# Antibody substitutions against a DUF1801 domain-containing protein

The target is a DUF1801 domain-containing protein from a Microbacteriaceae bacterium.

Target sequence: MRKLERDEAELYFDLIPKSQAEVLLDLRARLVKLAKAEEDLIISYQLPTIRVEGKNFLAFAAWKDFYSIYLLSGRLGEFIADELTQGDLDKSTLRFAWNERVTDKTLKLLIKAKKEELAAKAR

Starting antibody Fv, numbered sequentially along each chain: VH: EVQLVESGGGLMRPGGSLKLSCAASGFDIYYSSMSWVRQTPEKRLEWVAYIGEGDGDTYYADTEKGRFTISRDNAKNTLYLQLSSLKIEDTAMYYCVRSSSPLDGNAYWGQGTSVTVSS VL: DIKMTQSPSSMYASLGERVTFTCKASQDIDDYLSWFQQRPGKSPKTLIYRADDLADGVPSRFSGSGSGQDYSLTISSLEYEDMGVYFCLQQDNHHWTFGGGTKLELK

In silico complex, binder last:
């Protein structure tokens, strides 16, 4: 019901303003490449989510006044807070103004921390 | 520290109206998903309403269709549930919940406020 | 709506015993399953979210497992304060649905 087929998940971007969709599609493409993520996109809680090794990895969303990257972790934000150079971090959510493009440096920080967390849990 | 304090419950007649409040502290409700959940006298838990972060999209359980309104006042950091056309089966403890979605991690529950509807 | 089934409705166990609660969803909920405890006279408290993530301040004797439609909550060694009702909750969408609960009583 909230999990959609791939074609339906792509509809998310058709339903938001074009300028916002461009920002998020750029973000998605960079996340997929940098994380070596599966190309599947699911909608969970009506938010686009990328997956790595069969697990929900990071999610992101457009809102009226900002966009967010969701860490899907209660503690990860604490571990990376001192290294972040952009965004507004609130526990497991990293928010950006629409004119603030998240950098590859920031994305790599998030991806590395997230992969380490998932590897620790798999043991 | 996250705190949620509900108020506004009471004894009502069928057909009445009541506005529940939930004062939040320790986080900004604008950036959170918030819900109302009720617990019946039989101890069953029922979701009532949801309001999303940011622009505040709202969703309601089918049983409340058109009778309840969830809203928030971001300046007061307060969530509301307007109950209208009350029925006896709306008798419950009403909890304010910071929504624990897969995106937020934890659900935080208030202490509840009691609504009793009887003729 | 996604139906959540918990069984049994009640159980008795001794201090120190391993206790396992089960919860079944009517469809795949992609690990968006939470467990919470309600002690007598208290509001609910979240124990586990996202199937196996321990909530802040929850003792390590609690653990969650499962995937797809089938989920479990385990208490590795039962303590007196664990008496209460345990509910599961799917949060795969905005229309939250709860299990009926399992009441845990000490022998």
């Amino acid at each position: 019901m909230r999990k959609l087929e791939r074609d339906e998940a792509e509809l998310y971007f058709d339903l938001i303003p074009k300028s916002q969709a461009e920002v998020l599609l750029d973000l998605r493409a960079r996340l997929v490449k940098l994380a070596k993520a599966e190309e599947d996109l699911i909608i969970s809680y009506q938010l686009p989510t990328i997956r790595v090794e069969g697990k929900n990895f990071l999610a992101f969303a457009a809102w009226k006044d900002f966009y967010s990257i969701y860490l899907l972790s209660g503690r990860l934000g604490e571990f990376i807070a001192d290294e972040l150079t952009q965004g507004d971090l609130d526990k497991s959510t990293l928010r950006f103004a629409w004119n603030e493009r998240v950098t590859d440096k920031t994305l790599k920080l998030l991806i590395k921390a997230k992969k380490e967390e998932l590897a620790a849990k798999a043991r | 520290e996250v705190q949620l304090v509900e108020s506004g419950g009471g004894l009502m007649r069928p057909g009445g109206s009541l506005k529940l409040s939930c004062a939040a502290s320790g986080f900004d409700i604008y950036y959170s998903s918030m819900s109302w959940v009720r617990q019946t006298p039989e101890k069953r838990l029922e979701w009532v309403a949801y309001i999303g972060e940011g622009d505040g999209d709202t969703y309601y359980a089918d049983t409340e269709k058109g009778r309840f309104t969830i809203s928030r006042d971001n300046a007061k950091n307060t969530l509301y549930l307007q109950l209208s056309s009350l029925k006896i089966e709306d008798t419950a403890m009403y909890y304010c919940v910071r929504s624990s979605s897969p995106l937020d991690g934890n659900a935080y529950w208030g202490q509840g406020t009691s609504v009793t509807v009887s003729s | 709506d996604i139906k959540m089934t918990q069984s049994p409705s009640s159980m008795y166990a001794s201090l120190g015993e391993r206790v396992t609660f089960t919860c079944k969803a009517s469809q795949d909920i992609d690990d968006y399953l939470s467990w919470f405890q309600q002690r007598p006279g208290k509001s609910p408290k979240t124990l586990i979210y996202r199937a196996d993530d321990l909530a802040d301040g929850v003792p390590s004797r609690f653990s969650g497992s499962g995937s797809g439609q089938d989920y479990s909550l385990t208490i590795s060694s039962l303590e007196y304060e664990d008496m209460g009702v345990y509910f599961c909750l799917q949060q795969d969408n905005h229309h939250w649905t709860f299990g009926g609960g399992t009441k845990l009583e000490l022998k």

All structures and binding changes here are computed by a model that assesses each variant's interface; none is measured.

## VH D104→G and VL D92→E

Combining VH D104→G in CDR-H3 with VL D92→E in CDR-L3 is predicted to be tolerated, leaving binding about the same. Both aspartates only graze the target. In a shifted pose, VH G104 brushes target Y45 instead of S92, and the longer VL E92 packs against target R2. Neither aspartate seems essential, and the parent sequence is kept.

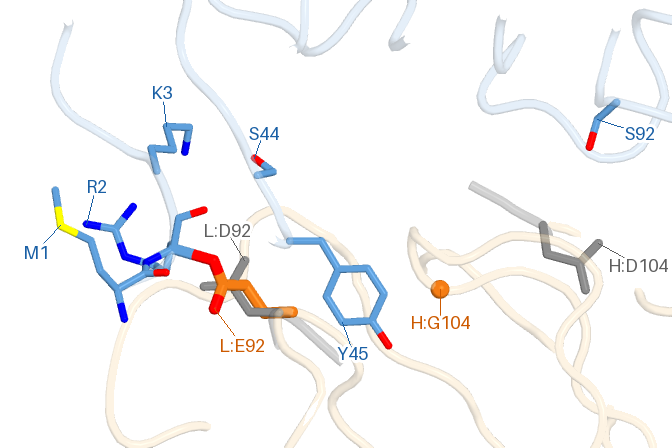
VL D92→E and VH D104→G near target R2, Y45 and S92, with old side chains gray, new ones orange and target residues blue. Throughout, dashed lines are the polar contacts of just the one model drawn; the description keeps to bonds found in a majority of the models.

## VH E53→I, VH D104→E and VL D92→L

With VH E53→I in CDR-H2, VH D104→E and VL D92→L, the antibody is expected to be a much weaker binder. The model cannot place it reliably, and the parent sequence stands. VH E53 hydrogen-bonds to target W63 and Y70, which an isoleucine side chain cannot do. That is a plausible cause, although the other substitutions may contribute.

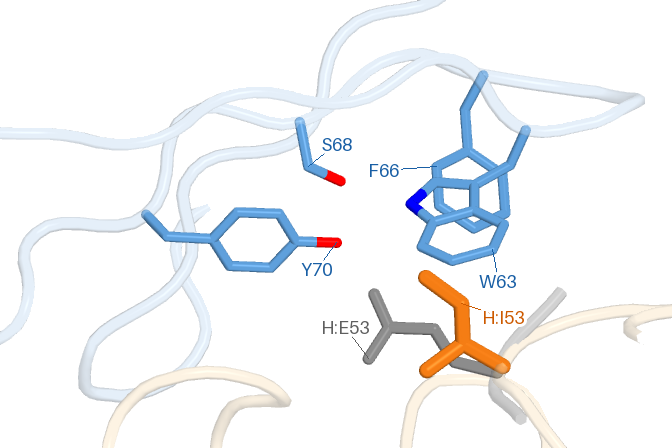
VH E53→I laid onto the parent pose, beside target W63, F66, S68 and Y70.

## VH D57→M, VH S101→G and VL Q91→N

Together, VH D57→M (CDR-H2), VH S101→G (CDR-H3) and VL Q91→N (CDR-L3) are predicted to be advantageous. Their own contacts are light: VH 57 begins to graze target Q46, VH 101 moves from target Y45 to S92 and T93, and VL 91 still brushes Y45.

The pose shifts, however. VH Y50 now packs on target Y45, VH E53 forms a salt bridge with target R95, and VH S100 hydrogen-bonds to target S92. Glycine may let the loop settle differently, but its effect is not isolated. All three substitutions enter the parent sequence.

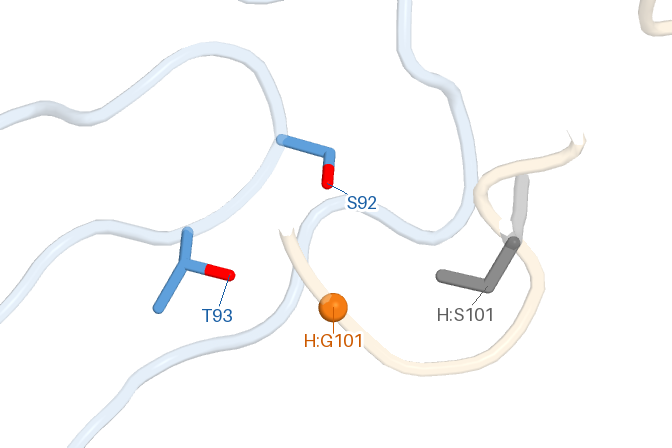
VH S101→G near target S92 and T93, with the old binder laid onto the new pose.

## VH Y50→T and VL R50→E

The pair VH Y50→T (CDR-H2) and VL R50→E (CDR-L2) is predicted to be severely damaging. The small threonine gives up the ring's packing on target Y45 and only skims Q46. VL R50 bonds to the target L72 backbone and contacts K121, whereas glutamate meets S73 and G74 instead. Removing the arginine's positive charge from beside target K114 apparently cannot offset these losses, and the parent sequence stays.

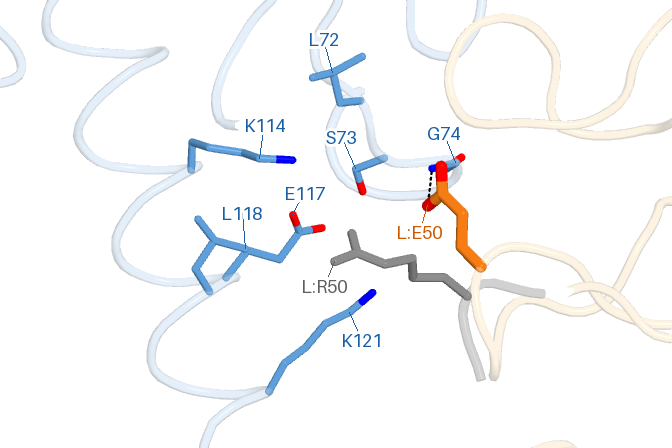
VL R50→E among target L72, S73, G74, K114 and K121.

## VL Y32→W

The variant with VL Y32→W in CDR-L1 is expected to be a weaker binder. Tryptophan packs on target L72, which tyrosine only grazes, but VL R50 loses its bond to the L72 backbone and its packing on target K121. The larger ring may disturb that neighbor, though gains elsewhere blur the explanation. Tyrosine is retained.

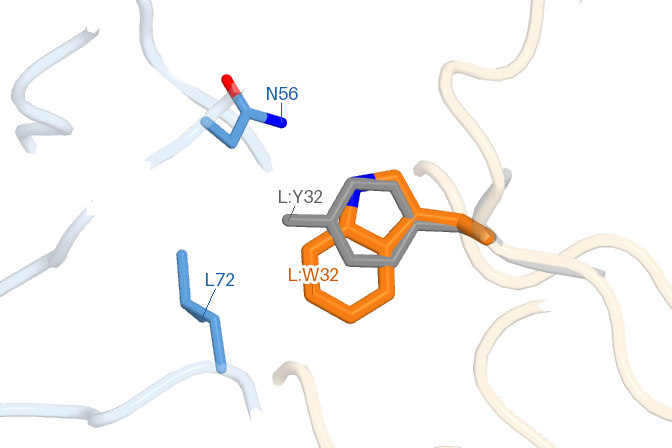
VL Y32→W near target N56 and L72, with the old binder laid onto the new pose.

## VH Y59→F

VH Y59→F in CDR-H2 is predicted to be advantageous. Tyrosine packs on target Q46, while phenylalanine packs on both Y45 and Q46. VL N91 and VL W96 also gain hydrogen bonds to Y45, although VL R50 loses its bond to target L72. Dropping the hydroxyl probably lets the ring sit more snugly against this aromatic patch. VH F59 joins the parent sequence.

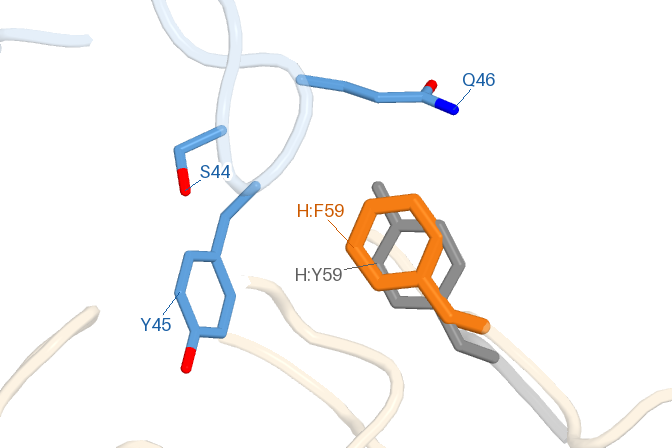
VH Y59→F beside target S44, Y45 and Q46.

## VH D55→G and VL H94→Y

A much weaker binder is expected from VH D55→G (CDR-H2) with VL H94→Y (CDR-L3). VH D55 packs on target W63 and K64 and hydrogen-bonds to the K64 backbone; glycine keeps none of this. VL Y94 packs on target Y45 as histidine does, but VH F59 loses its contact there. Either the missing aspartate or crowding around Y45 could be responsible, and neither substitution is kept.

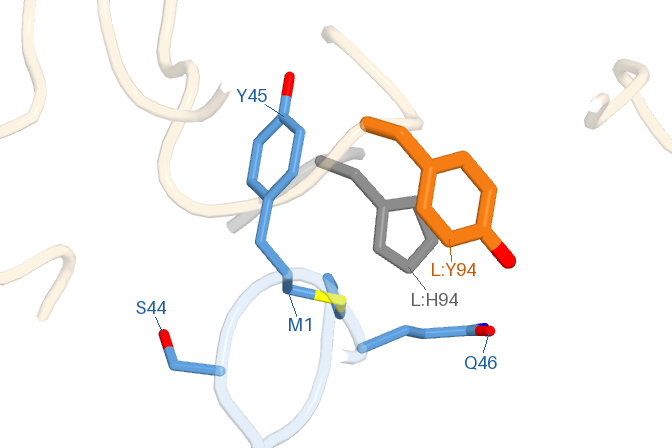
VL H94→Y near target S44, Y45 and Q46.

## VH Y30→P, VL D30→E and VL D92→Y

Making VH Y30→P (CDR-H1), VL D30→E (CDR-L1) and VL D92→Y together is expected to give a stronger binder. Proline abandons the tyrosine's contacts with target D65 and F66, so these appear dispensable. VL E30 trades a salt bridge with target K55 for one with R51 and bonds to the N56 backbone, perhaps thanks to its extra reach. VL Y92 touches the target only lightly. All three pass into the parent sequence, with the credit undivided.

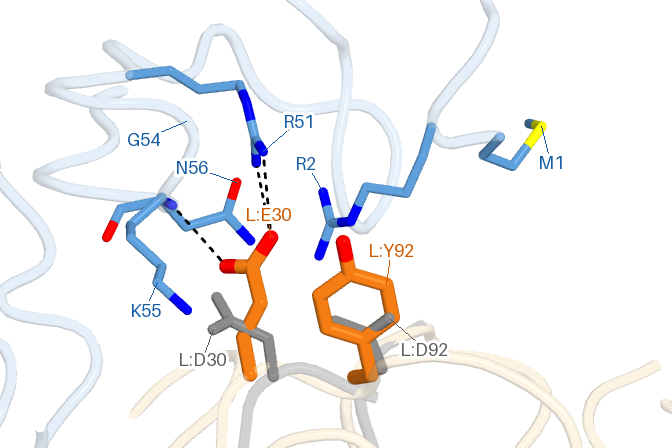
VL D92→Y and VL D30→E near target R2, R51, K55 and N56.

## VH M57→D, VH F59→Y and VH G101→S

Restoring three starting residues through VH M57→D, VH F59→Y and VH G101→S is predicted to be damaging. Aspartate loses methionine's packing on target W63, and tyrosine loses phenylalanine's on Y45. Serine packs on target Y70, but glycine's backbone bond to S92 disappears, as does the salt bridge from VH R98 to target D90. The result fits a preference for nonpolar side chains at VH 57 and 59, and the parent sequence is unchanged.

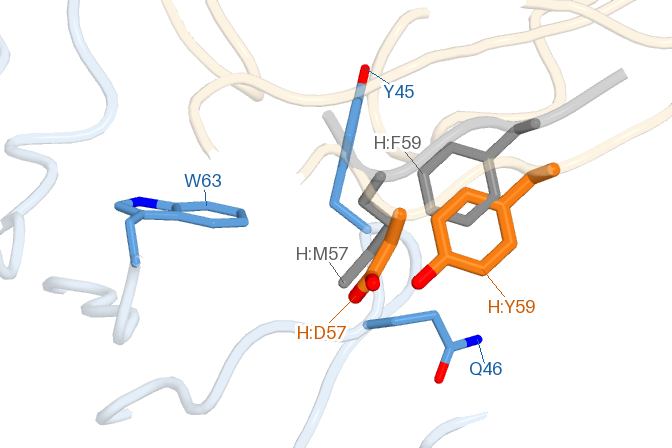
VH F59→Y and VH M57→D beside target Y45, Q46 and W63.

## VH S32→T and VH R98→P

VH S32→T in CDR-H1 plus VH R98→P in CDR-H3 is predicted to be highly damaging. No dependable pose emerges, and both are discarded. VH S32 only brushes target R95, whereas VH R98 pairs with target D90. Proline removes that charge and may distort the base of the loop, making it the likelier cause.

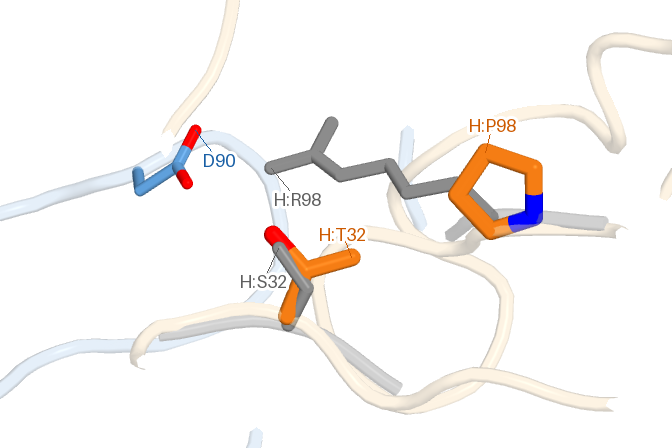
VH R98→P and VH S32→T laid onto the parent pose, with target D90.

## VH F59→T and VL D52→E

The antibody carrying VH F59→T and VL D52→E (CDR-L2) is expected to be a weaker binder. VL E52 preserves the salt bridge with target K121, but VH T59 loses Y45 and scarcely reaches Q46. Threonine is probably too small to replace the ring. The parent sequence remains.

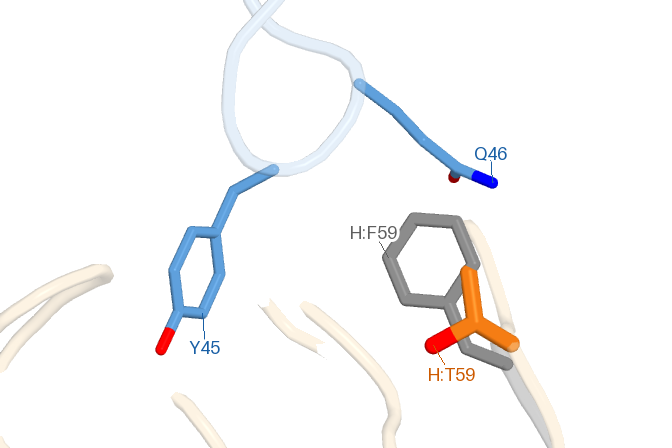
VH F59→T next to target Y45 and Q46.

## VH S100→H and VH A107→L

In CDR-H3, VH S100→H with VH A107→L is predicted to be advantageous. Histidine gives up serine's bonds to target S92, but hydrogen-bonds to D90, extends the packing to K91 and keeps the backbone bond to T93. A polar ring plausibly suits this charged patch. VL Y32 and VL R50 also gain bonds to the target L72 backbone. VH 107 makes no lasting contact before or after, though leucine could act indirectly. Both are carried forward.

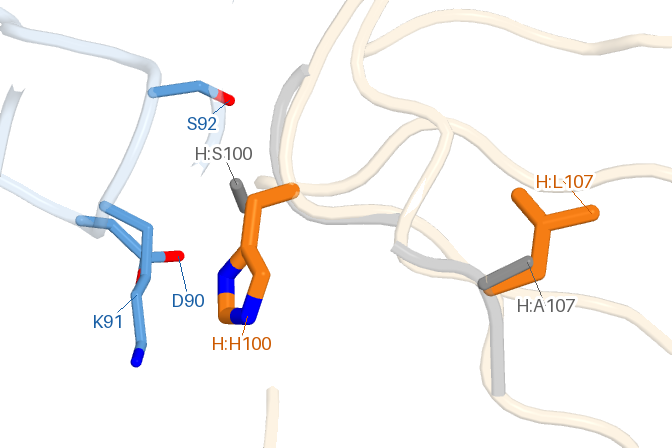
VH S100→H and VH A107→L, with target D90, K91 and S92.

## VH F59→Q and VH G101→K

Pairing VH F59→Q with VH G101→K is expected to yield a far weaker binder. Without a trustworthy pose, the reasons are uncertain. Glutamine removes the ring that packs on target Y45 and Q46, while lysine adds bulk and charge where glycine lies close to target S92 and T93. Neither is adopted.

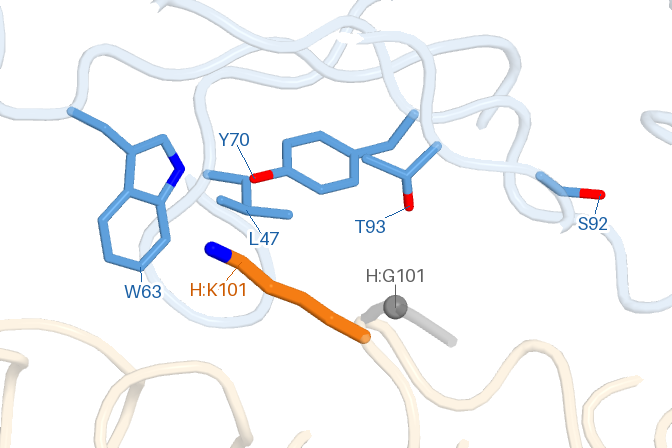
VH G101→K near target W63, Y70, S92 and T93.

## VH D55→H

VH D55→H alone is predicted to be severely damaging. Histidine packs on target I16, forfeiting the aspartate's W63 packing and K64 backbone bond. VH M57 also loses target W63, and VH H100 its packing on D90. As the glycine variant hinted, this position seems to need a short hydrogen-bond acceptor, so aspartate stays.

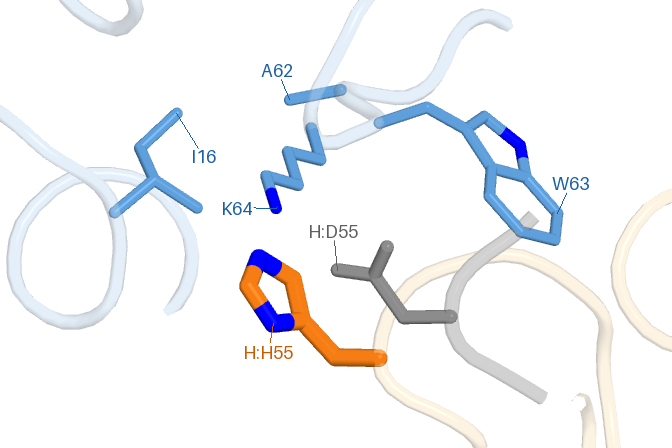
VH D55→H among target I16, W63 and K64.

## The resulting design

The best design carries VH Y30→P, D57→M, Y59→F, S100→H, S101→G and A107→L, with VL D30→E, Q91→N and D92→Y. It has a confidently modelled interface and is expected to be a much stronger binder than the starting antibody.

Final sequence: VH: EVQLVESGGGLMRPGGSLKLSCAASGFDIPYSSMSWVRQTPEKRLEWVAYIGEGDGMTFYADTEKGRFTISRDNAKNTLYLQLSSLKIEDTAMYYCVRSHGPLDGNLYWGQGTSVTVSS VL: DIKMTQSPSSMYASLGERVTFTCKASQDIEDYLSWFQQRPGKSPKTLIYRADDLADGVPSRFSGSGSGQDYSLTISSLEYEDMGVYFCLQNYNHHWTFGGGTKLELK

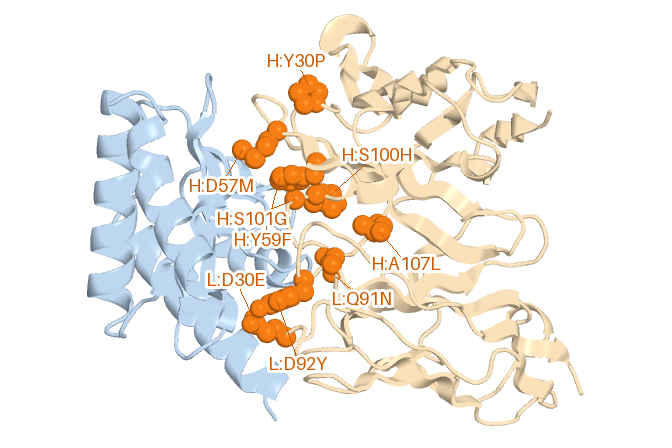
The final complex, with the target pale blue, the binder pale orange and side chains that differ from the start as orange spheres.

## What this target wants

The predictions favor aromatic packing on target Y45 from VH Y50 and VH F59, with phenylalanine preferred to tyrosine at 59. Around target W63, Y70 and R95, they favor acidic VH E53 and D55 beside nonpolar M57. Target D90 suits basic VH R98 and the polar ring of VH H100, followed by a compact G101. VL Y32 and R50 bond to the target L72 backbone, while acidic VL E30 meets target R51, and VL D52 and D53 meet K121.

The clearest things to avoid, by these predictions, are histidine at VH 55 and tryptophan at VL 32. Variants with several substitutions also argue, less directly, against shrinking the rings at VH 50 and 59, adding bulk at VH 101, or removing the charged side chains at VH 53, VH 98 and VL 50.